Designing a minibinder against Cmr5

The target is Cmr5 from Thermosphaera aggregans, a small subunit of a type III-B CRISPR complex.

Target sequence: MKSLVDKYEETLSQAKIAAGYIGVDDNRVMVFLKGLDKLLEESVFLTLNPDKFSKKYLTSDLGRFVRAYYSYLKIIGIPYLIELLEELLKKLENSTCKDCVDKTRSLITSFNQLLGTLRSREELP

The site is a largely helical surface, with hydrophobic and aromatic side chains bordered by charged ones. The binder has 90 residues.

Starting binder: MDKEEAKEILKYLIRRLKESGYSEKSIERMINRVKDASDIDEDDKEDAKEVLKSPEFYPFFSPEFLRFLLLVAFGPELDVEEIVEEVFGE

Backbone model:
Amino acid sequence: MKSLVDKYEETLSQAKIAAGYIGVDDNRVMVFLKGLDKLLEESVFLTLNPDKFSKKYLTSDLGRFVRAYYSYLKIIGIPYLIELLEELLKKLENSTCKDCVDKTRSLITSFNQLLGTLRSREELP
Amino acid sequence: MDKEEAKEILKYLIRRLKESGYSEKSIERMINRVKDASDIDEDDKEDAKEVLKSPEFYPFFSPEFLRFLLLVAFGPELDVEEIVEEVFGE
């Protein structure tokens, strides 16, 4: 099973490919965007289990590994995905695919909310 | 892993990015996002160092995650800007 970090890296690469289909095959753009729902769901699962990731529970090697994943998602993975989605949105606003635009905006909102949640957890003792 | 090993691995990862077509400016931007992150603390540094010492996790390291771990664990101790310049001066 691929790690969540691997899934983010693949998604970042796939966003570049999806951008190439704008105005050519909008269904392929939409398939990519809908695929992000699953990535979002998996990412939210990690943020909904704060007790498993408190410093008290994360002093083991596995706990340290999971906490490092959180730091990666907060600093790199999610911010880069949002940046790519914003770039995609700019290109989509010149296209006729309103559903692609609406979905992209919704995803940006959802990933920004997730990012805010991850940043808030580090302020808790 | 020690500081010298970390430098060699980080240099290798940066070289792979250059070979993949990333510009020096793009690589510097990737590095600076980690380096300038205000919410990395000593616990994050300790976590990264301990994860890097645990071979059972190595199969799960992507190149980007490994670079992140190295930058968190050793970035303050390394002149990472100089490393990037060395790779692009090759």
């Amino acid at each position: 099973m691929k790690s969540l970090v691997d899934k983010y890296e693949e998604t970042l690469s796939q966003a570049k490919i999806a951008a190439g289909y704008i105005g050519v095959d909008d269904n392929r753009v939409m398939v990519f965007l809908k695929g992000l729902d699953k990535l979002l769901e998996e990412s939210v699962f990690l943020t909904l289990n704060p007790d498993k990731f408190s410093k008290k529970y994360l002093t083991s090697d596995l706990g340290r590994f999971v906490r490092a994943y959180y730091s990666y998602l907060k600093i790199i993975g999610i911010p880069y995905l949002i940046e790519l989605l914003e770039e995609l949105l700019k290109k989509l606003e010149n296209s006729t695919c309103k559903d692609c635009v609406d979905k992209t905006r919704s995803l940006i909102t959802s990933f920004n909310q997730l990012l805010g949640t991850l940043r808030s957890r580090e302020e808790l003792p | 892993m020690d500081k010298e090993e970390a430098k060699e691995i980080l240099k290798y990862l940066i070289r792979r990015l250059k070979e993949s077509g990333y510009s020096e400016k793009s690589i510097e931007r990737m590095i600076n996002r980690v380096k300038d992150a205000s919410d990395i603390d000593e616990d994050d540094k300790e976590d990264a160092k301990e994860v890097l010492k645990s071979p059972e996790f190595y199969p799960f390291f992507s190149p980007e995650f490994l670079r992140f771990l190295l930058l968190v664990a050793f970035g303050p101790e390394l002149d990472v800007e100089e490393i990037v310049e060395e790779v692009f001066g090759e």

All structures and binding outcomes here are computer predictions, not laboratory measurements. Each trial edits the current lead and is compared with it. The first lead is the starting binder, which has no reliable placement on the target.

Trial 1 evaluates D44→E with F68→R. This binder is predicted to bind more weakly than the current lead. The edits lengthen an acid in helix 3 and replace a ring with a charge in helix 5. Neither design docks reliably, so contacts cannot explain the difference.

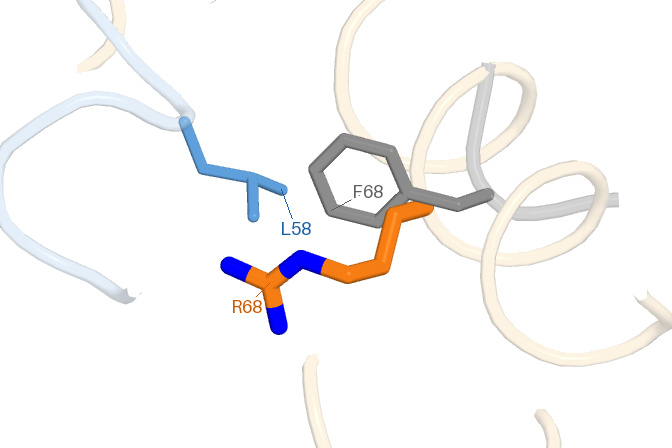
Binder F68→R near target L58, with the old binder overlaid on the new pose; old side chains are gray, new ones orange and target residues blue. The close-ups each come from a single predicted structure, whose polar contacts are dashed; some don't hold up in repeat predictions, and the text doesn't count them.

If the binder takes on D44→S and F65→W in trial 2, its predicted engagement is impaired. It loses a charge and gains a larger ring, and its position stays uncertain.

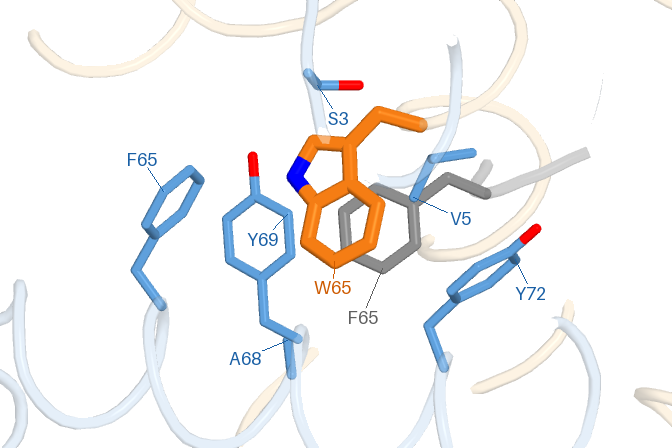
Binder F65→W near target V5, F65, Y69 and Y72.

In trial 3, F61→A with L69→F is predicted to weaken binding. A ring leaves a binder loop and another enters helix 5, with no dependable interface to interpret.

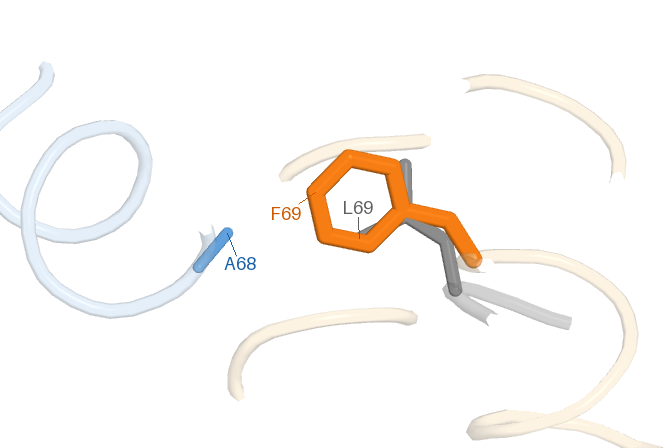
Binder L69→F near target A68.

If E46→I and F65→K are made, as in trial 4, modelled binding is compromised. Helix 3 trades a charge for a hydrophobic group and helix 5 does the reverse. The placement remains unresolved.

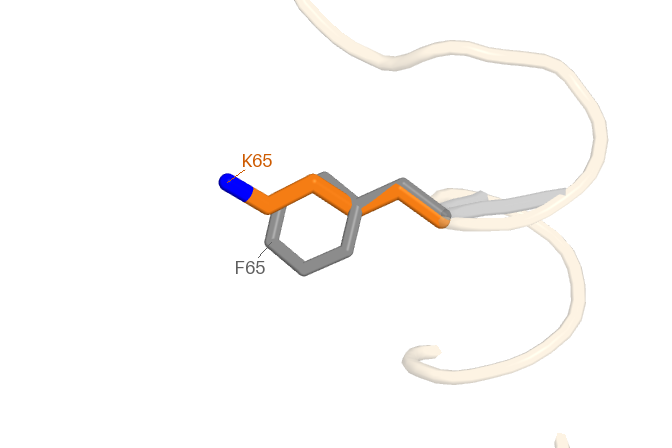
Binder F65→K, old binder overlaid on the new pose, with no target residue close enough to draw.

The R33→F, F68→M variant of trial 5 is expected to be less able to bind. Helix 2 gains a ring and helix 5 a flexible side chain, again without a trustworthy pose.

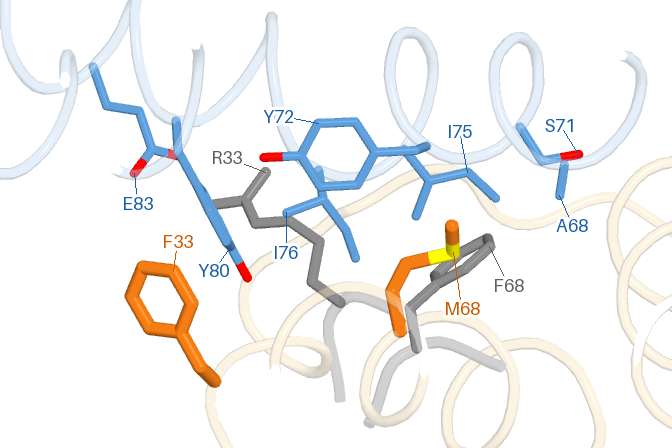
Binder F68→M and R33→F near target Y72, I76, Y80 and E83.

Trial 6 evaluates S62→N with F65→N. Predicted binding is weaker. Amides enter a loop and helix 5, but no reliable contacts reveal their effect.

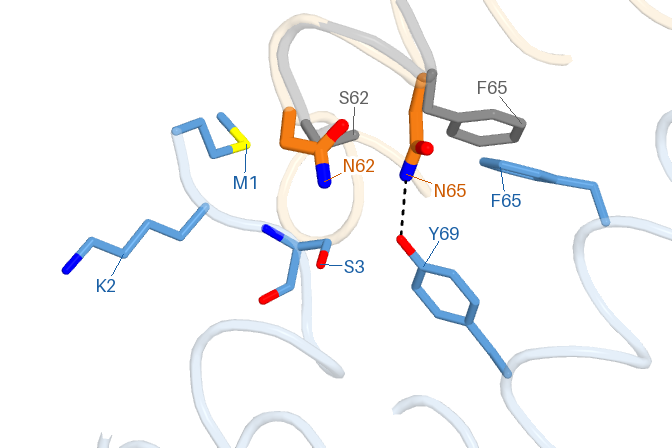
Binder F65→N and S62→N near target S3, F65 and Y69, old binder overlaid on the new pose.

With F57→I and F68→Q in trial 7, computed engagement is impaired. Helices 4 and 5 each lose a ring, and docking is still uncertain.

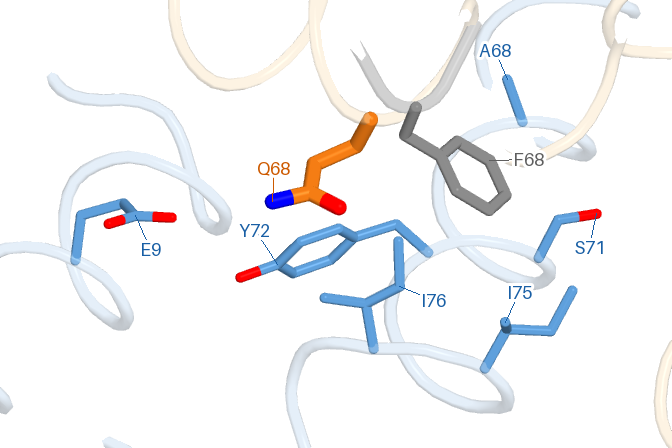
Binder F68→Q near target S71, Y72, I75 and I76.

In trial 8, D43→A, F57→H and F65→Q are together predicted to weaken binding. Helix 3 loses an acid and two hydrophobic positions become more polar. No clear pose emerges.

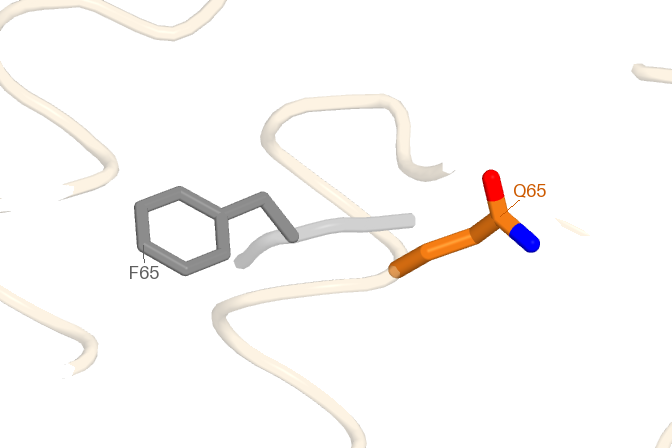
Binder F65→Q, old binder overlaid on the new pose, with no target residue close enough to draw.

Making D44→Y and V51→I in trial 9 compromises modelled binding. Both add bulk to helix 3 without settling the binder on a site.

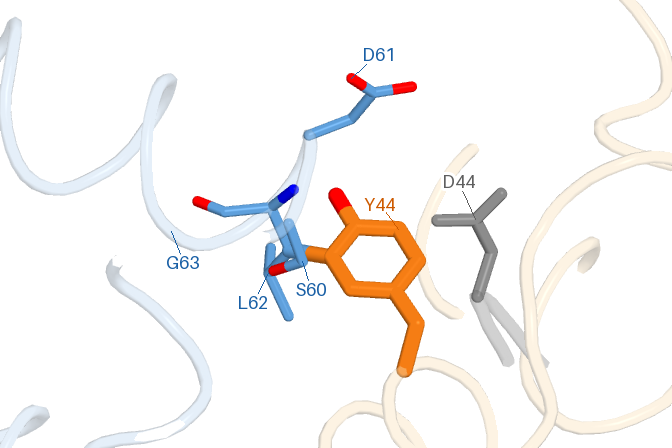
Binder D44→Y near target S60, D61 and L62, old binder overlaid on the new pose.

The D44→S, F68→M variant of trial 10 is expected to bind less well. It too lacks a reliable pose, so the starting binder remains the current lead.

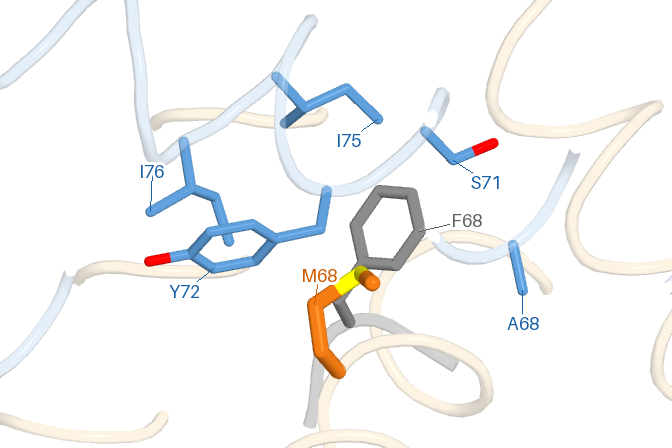
Binder F68→M near target S71, Y72, I75 and I76.

Trial 11 evaluates E46→Q with E64→L. This binder is predicted to bind more strongly, and becomes the current lead. A defined pose now appears. Binder L64, in helix 5, rests against target V5, E9 and Y72, while Q46 makes no lasting contact. Removing a negative charge beside target E9 plausibly relieves repulsion, although the two edits are not tested separately.

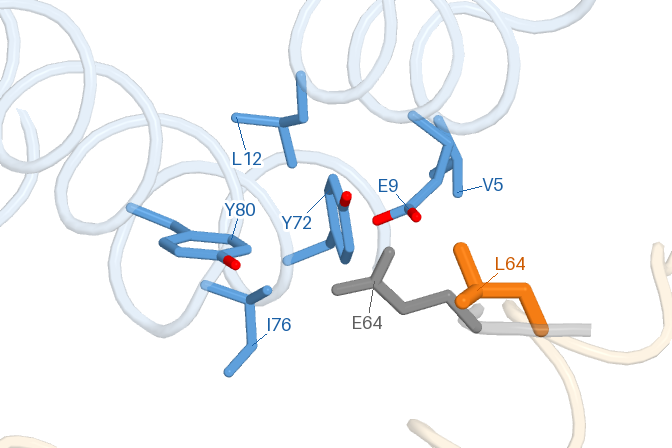
Binder E64→L near target V5, E9 and Y72.

If the binder takes on R33→F and E50→D in trial 12, predicted engagement is enhanced, and both edits carry forward. Binder R33 lies against target I76 and Y80 and forms a salt bridge with E83. The phenylalanine gives up that bridge but adds P79 to the hydrophobic contacts. Binder residue 50 meets target R64 at either length. Either edit could account for the gain.

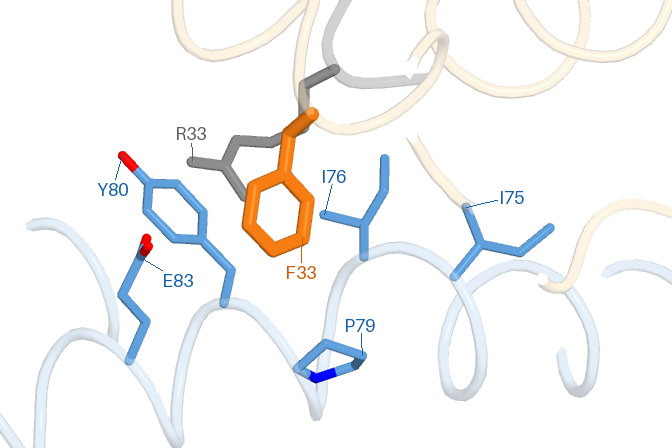
Binder R33→F near target I76, P79, Y80 and E83.

In trial 13, R29→Q, F33→S and F57→K are predicted to weaken binding greatly. In the current lead, binder R29 leans on target Y80, F33 covers I76, P79 and Y80, and F57 meets target L62 and F65. The variant has no reliable pose. Smaller or charged replacements probably cover these nonpolar surfaces poorly.

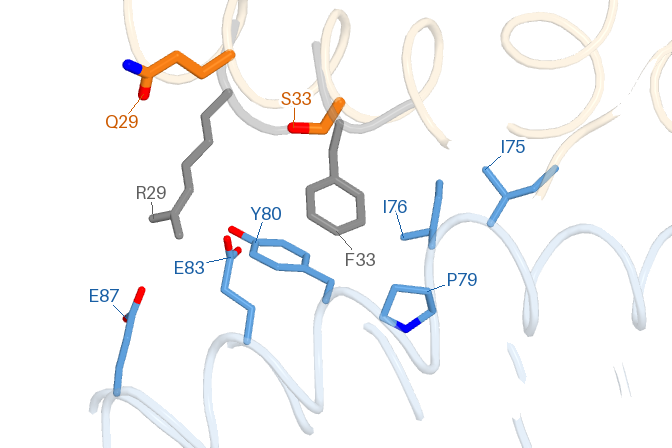
Binder F33→S and R29→Q near target I76, P79 and Y80, overlaid on the earlier pose.

If D44→L and S62→F are made, as in trial 14, modelled binding is severely compromised. Binder D44 hydrogen bonds to target S71, forms salt bridges with K74 and R121, and touches I75. Binder S62 only grazes target S3, V5 and D6. The defined pose disappears. Leucine cannot make the polar contacts of aspartate, a likely cause, though the new ring may contribute.

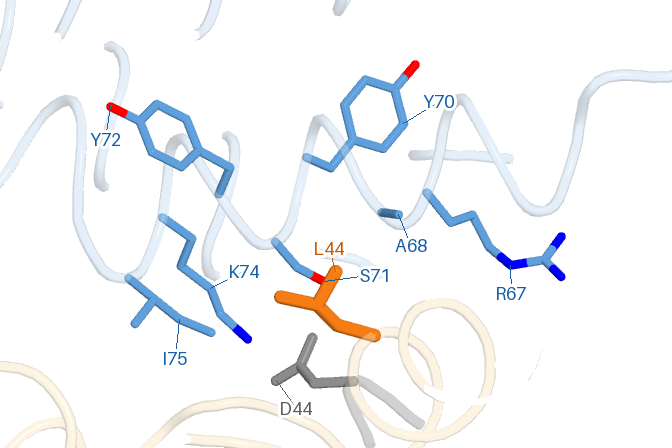
Binder D44→L near target S71, K74 and I75, overlaid on the earlier pose.

The D39→W, D50→H, V51→L variant of trial 15 is expected to be far less able to bind. Binder D39, in a loop, pairs with target R119 and holds K74 through packing and a backbone hydrogen bond. Binder D50 and V51 lie against target R64, with V51 also reaching target F65. Docking becomes uncertain, perhaps because two acids are lost beside basic residues, or because larger side chains crowd the interface.

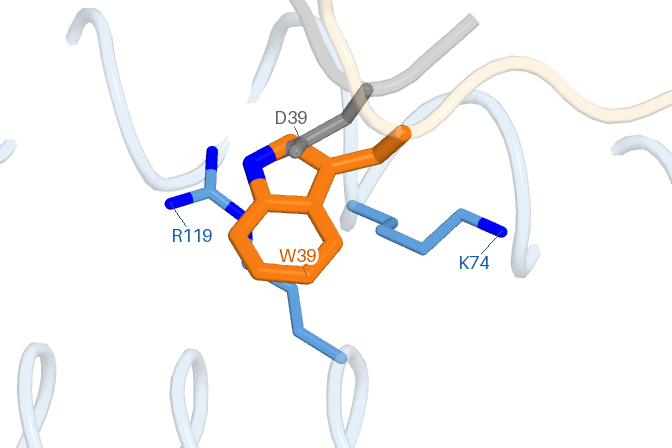
Binder D39→W near target K74 and R119.

Trial 16 evaluates F33→R with D43→R. Predicted binding is stronger, and this becomes the current lead. Binder R33 recovers its salt bridge to target E83 and keeps Y80, but gives up I76 and P79. Binder R43 brushes target E122 and L124, where the aspartate has no lasting contact. Elsewhere, binder F65 loses touch with target F65. Better charge matching may help, but position 33 has now changed in both directions in improved designs, so neither residue is shown to be superior.

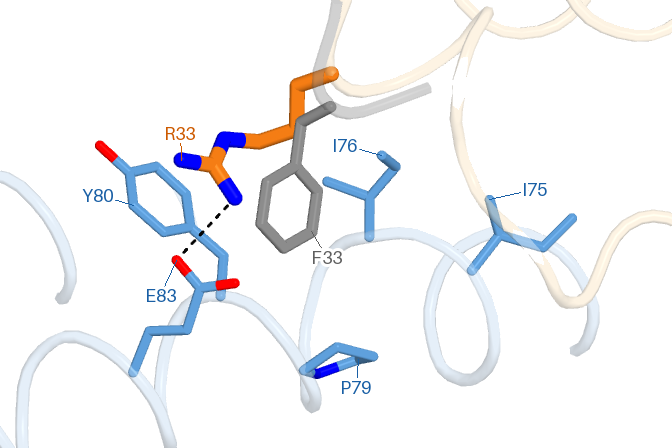
Binder F33→R near target I76, P79, Y80 and E83.

With Q46→E, L64→T and F68→M in trial 17, computed engagement is enhanced, and all three carry forward. Binder residue 46 still makes no lasting contact. Binder T64 trades the packing of leucine for a hydrogen bond to target E9; both residues avoid placing an acid there. Binder M68 keeps target S71, Y72 and I76 but loses I75, as does binder D44, while binder F65 gains target Y72. Helix 5 may be seating better. F68→M also appears in the weaker variants of trials 5 and 10, so its value may depend on the surrounding edits.

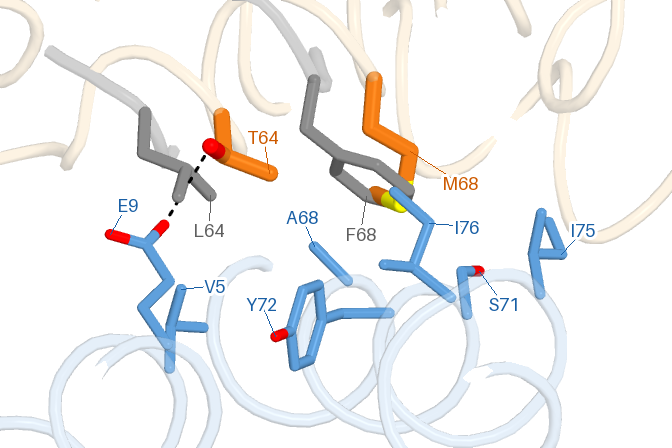
Binder F68→M and L64→T near target E9, S71, Y72 and I76.

In trial 18, D44→L with M68→F is predicted to weaken binding greatly. Binder L44 sits against target A68 and S71, without the hydrogen bond to S71 or the salt bridge to K74. Binder F68 keeps target Y72 and I76 but loses S71. The whole binder shifts: its R33 switches from target E83 to E9, its D39 leaves K74 for I75, and its R43 approaches the like charge of target R67. Earlier leads tolerate F68, and D44→L also features in trial 14, so losing the aspartate is the likelier cause.

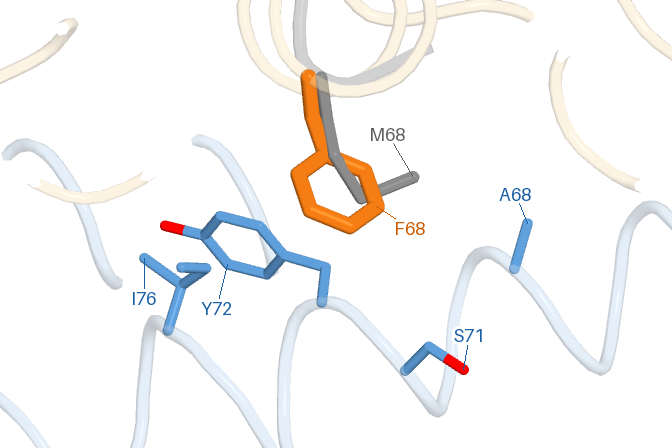
Binder M68→F near target A68, S71, Y72 and I76, old binder overlaid on the new pose.

The best design is that of trial 17. It differs from the start by D43→R, E50→D, E64→T and F68→M, has a confidently modelled interface, and is predicted to bind far better.

Final binder: MDKEEAKEILKYLIRRLKESGYSEKSIERMINRVKDASDIDERDKEDAKDVLKSPEFYPFFSPTFLRMLLLVAFGPELDVEEIVEEVFGE

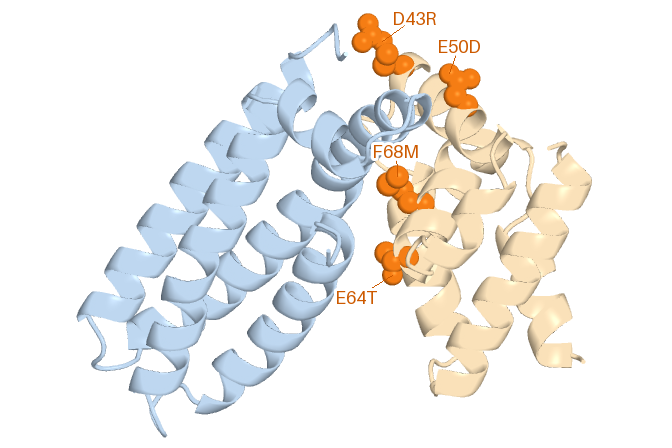
The final complex, with the target pale blue, the binder pale orange and side chains that differ from the start as orange spheres.

The predictions favor a hydrophobic center with matched polar edges. Binder F65 and M68 cover the surface around target Y72, with V34 and I40 on target I76 and I75, and V51, F57 and F61 around target F65. These positions appear to want nonpolar side chains.

At the edges, the predictions favor acids at binder positions 39, 41 and 44 for target K74 and R119, with D44 also bonding to S71. Binder D47 lies along target R67, and D50 and S54 hold target R64. Position 64 suits an uncharged residue, such as a threonine that bonds to target E9. Position 33 accepts arginine or phenylalanine against target Y80. Avoid an acid at 64, hydrophobic replacements for D39 or D44, and polar replacements for the central rings, remembering that all of this evidence comes from combined edits.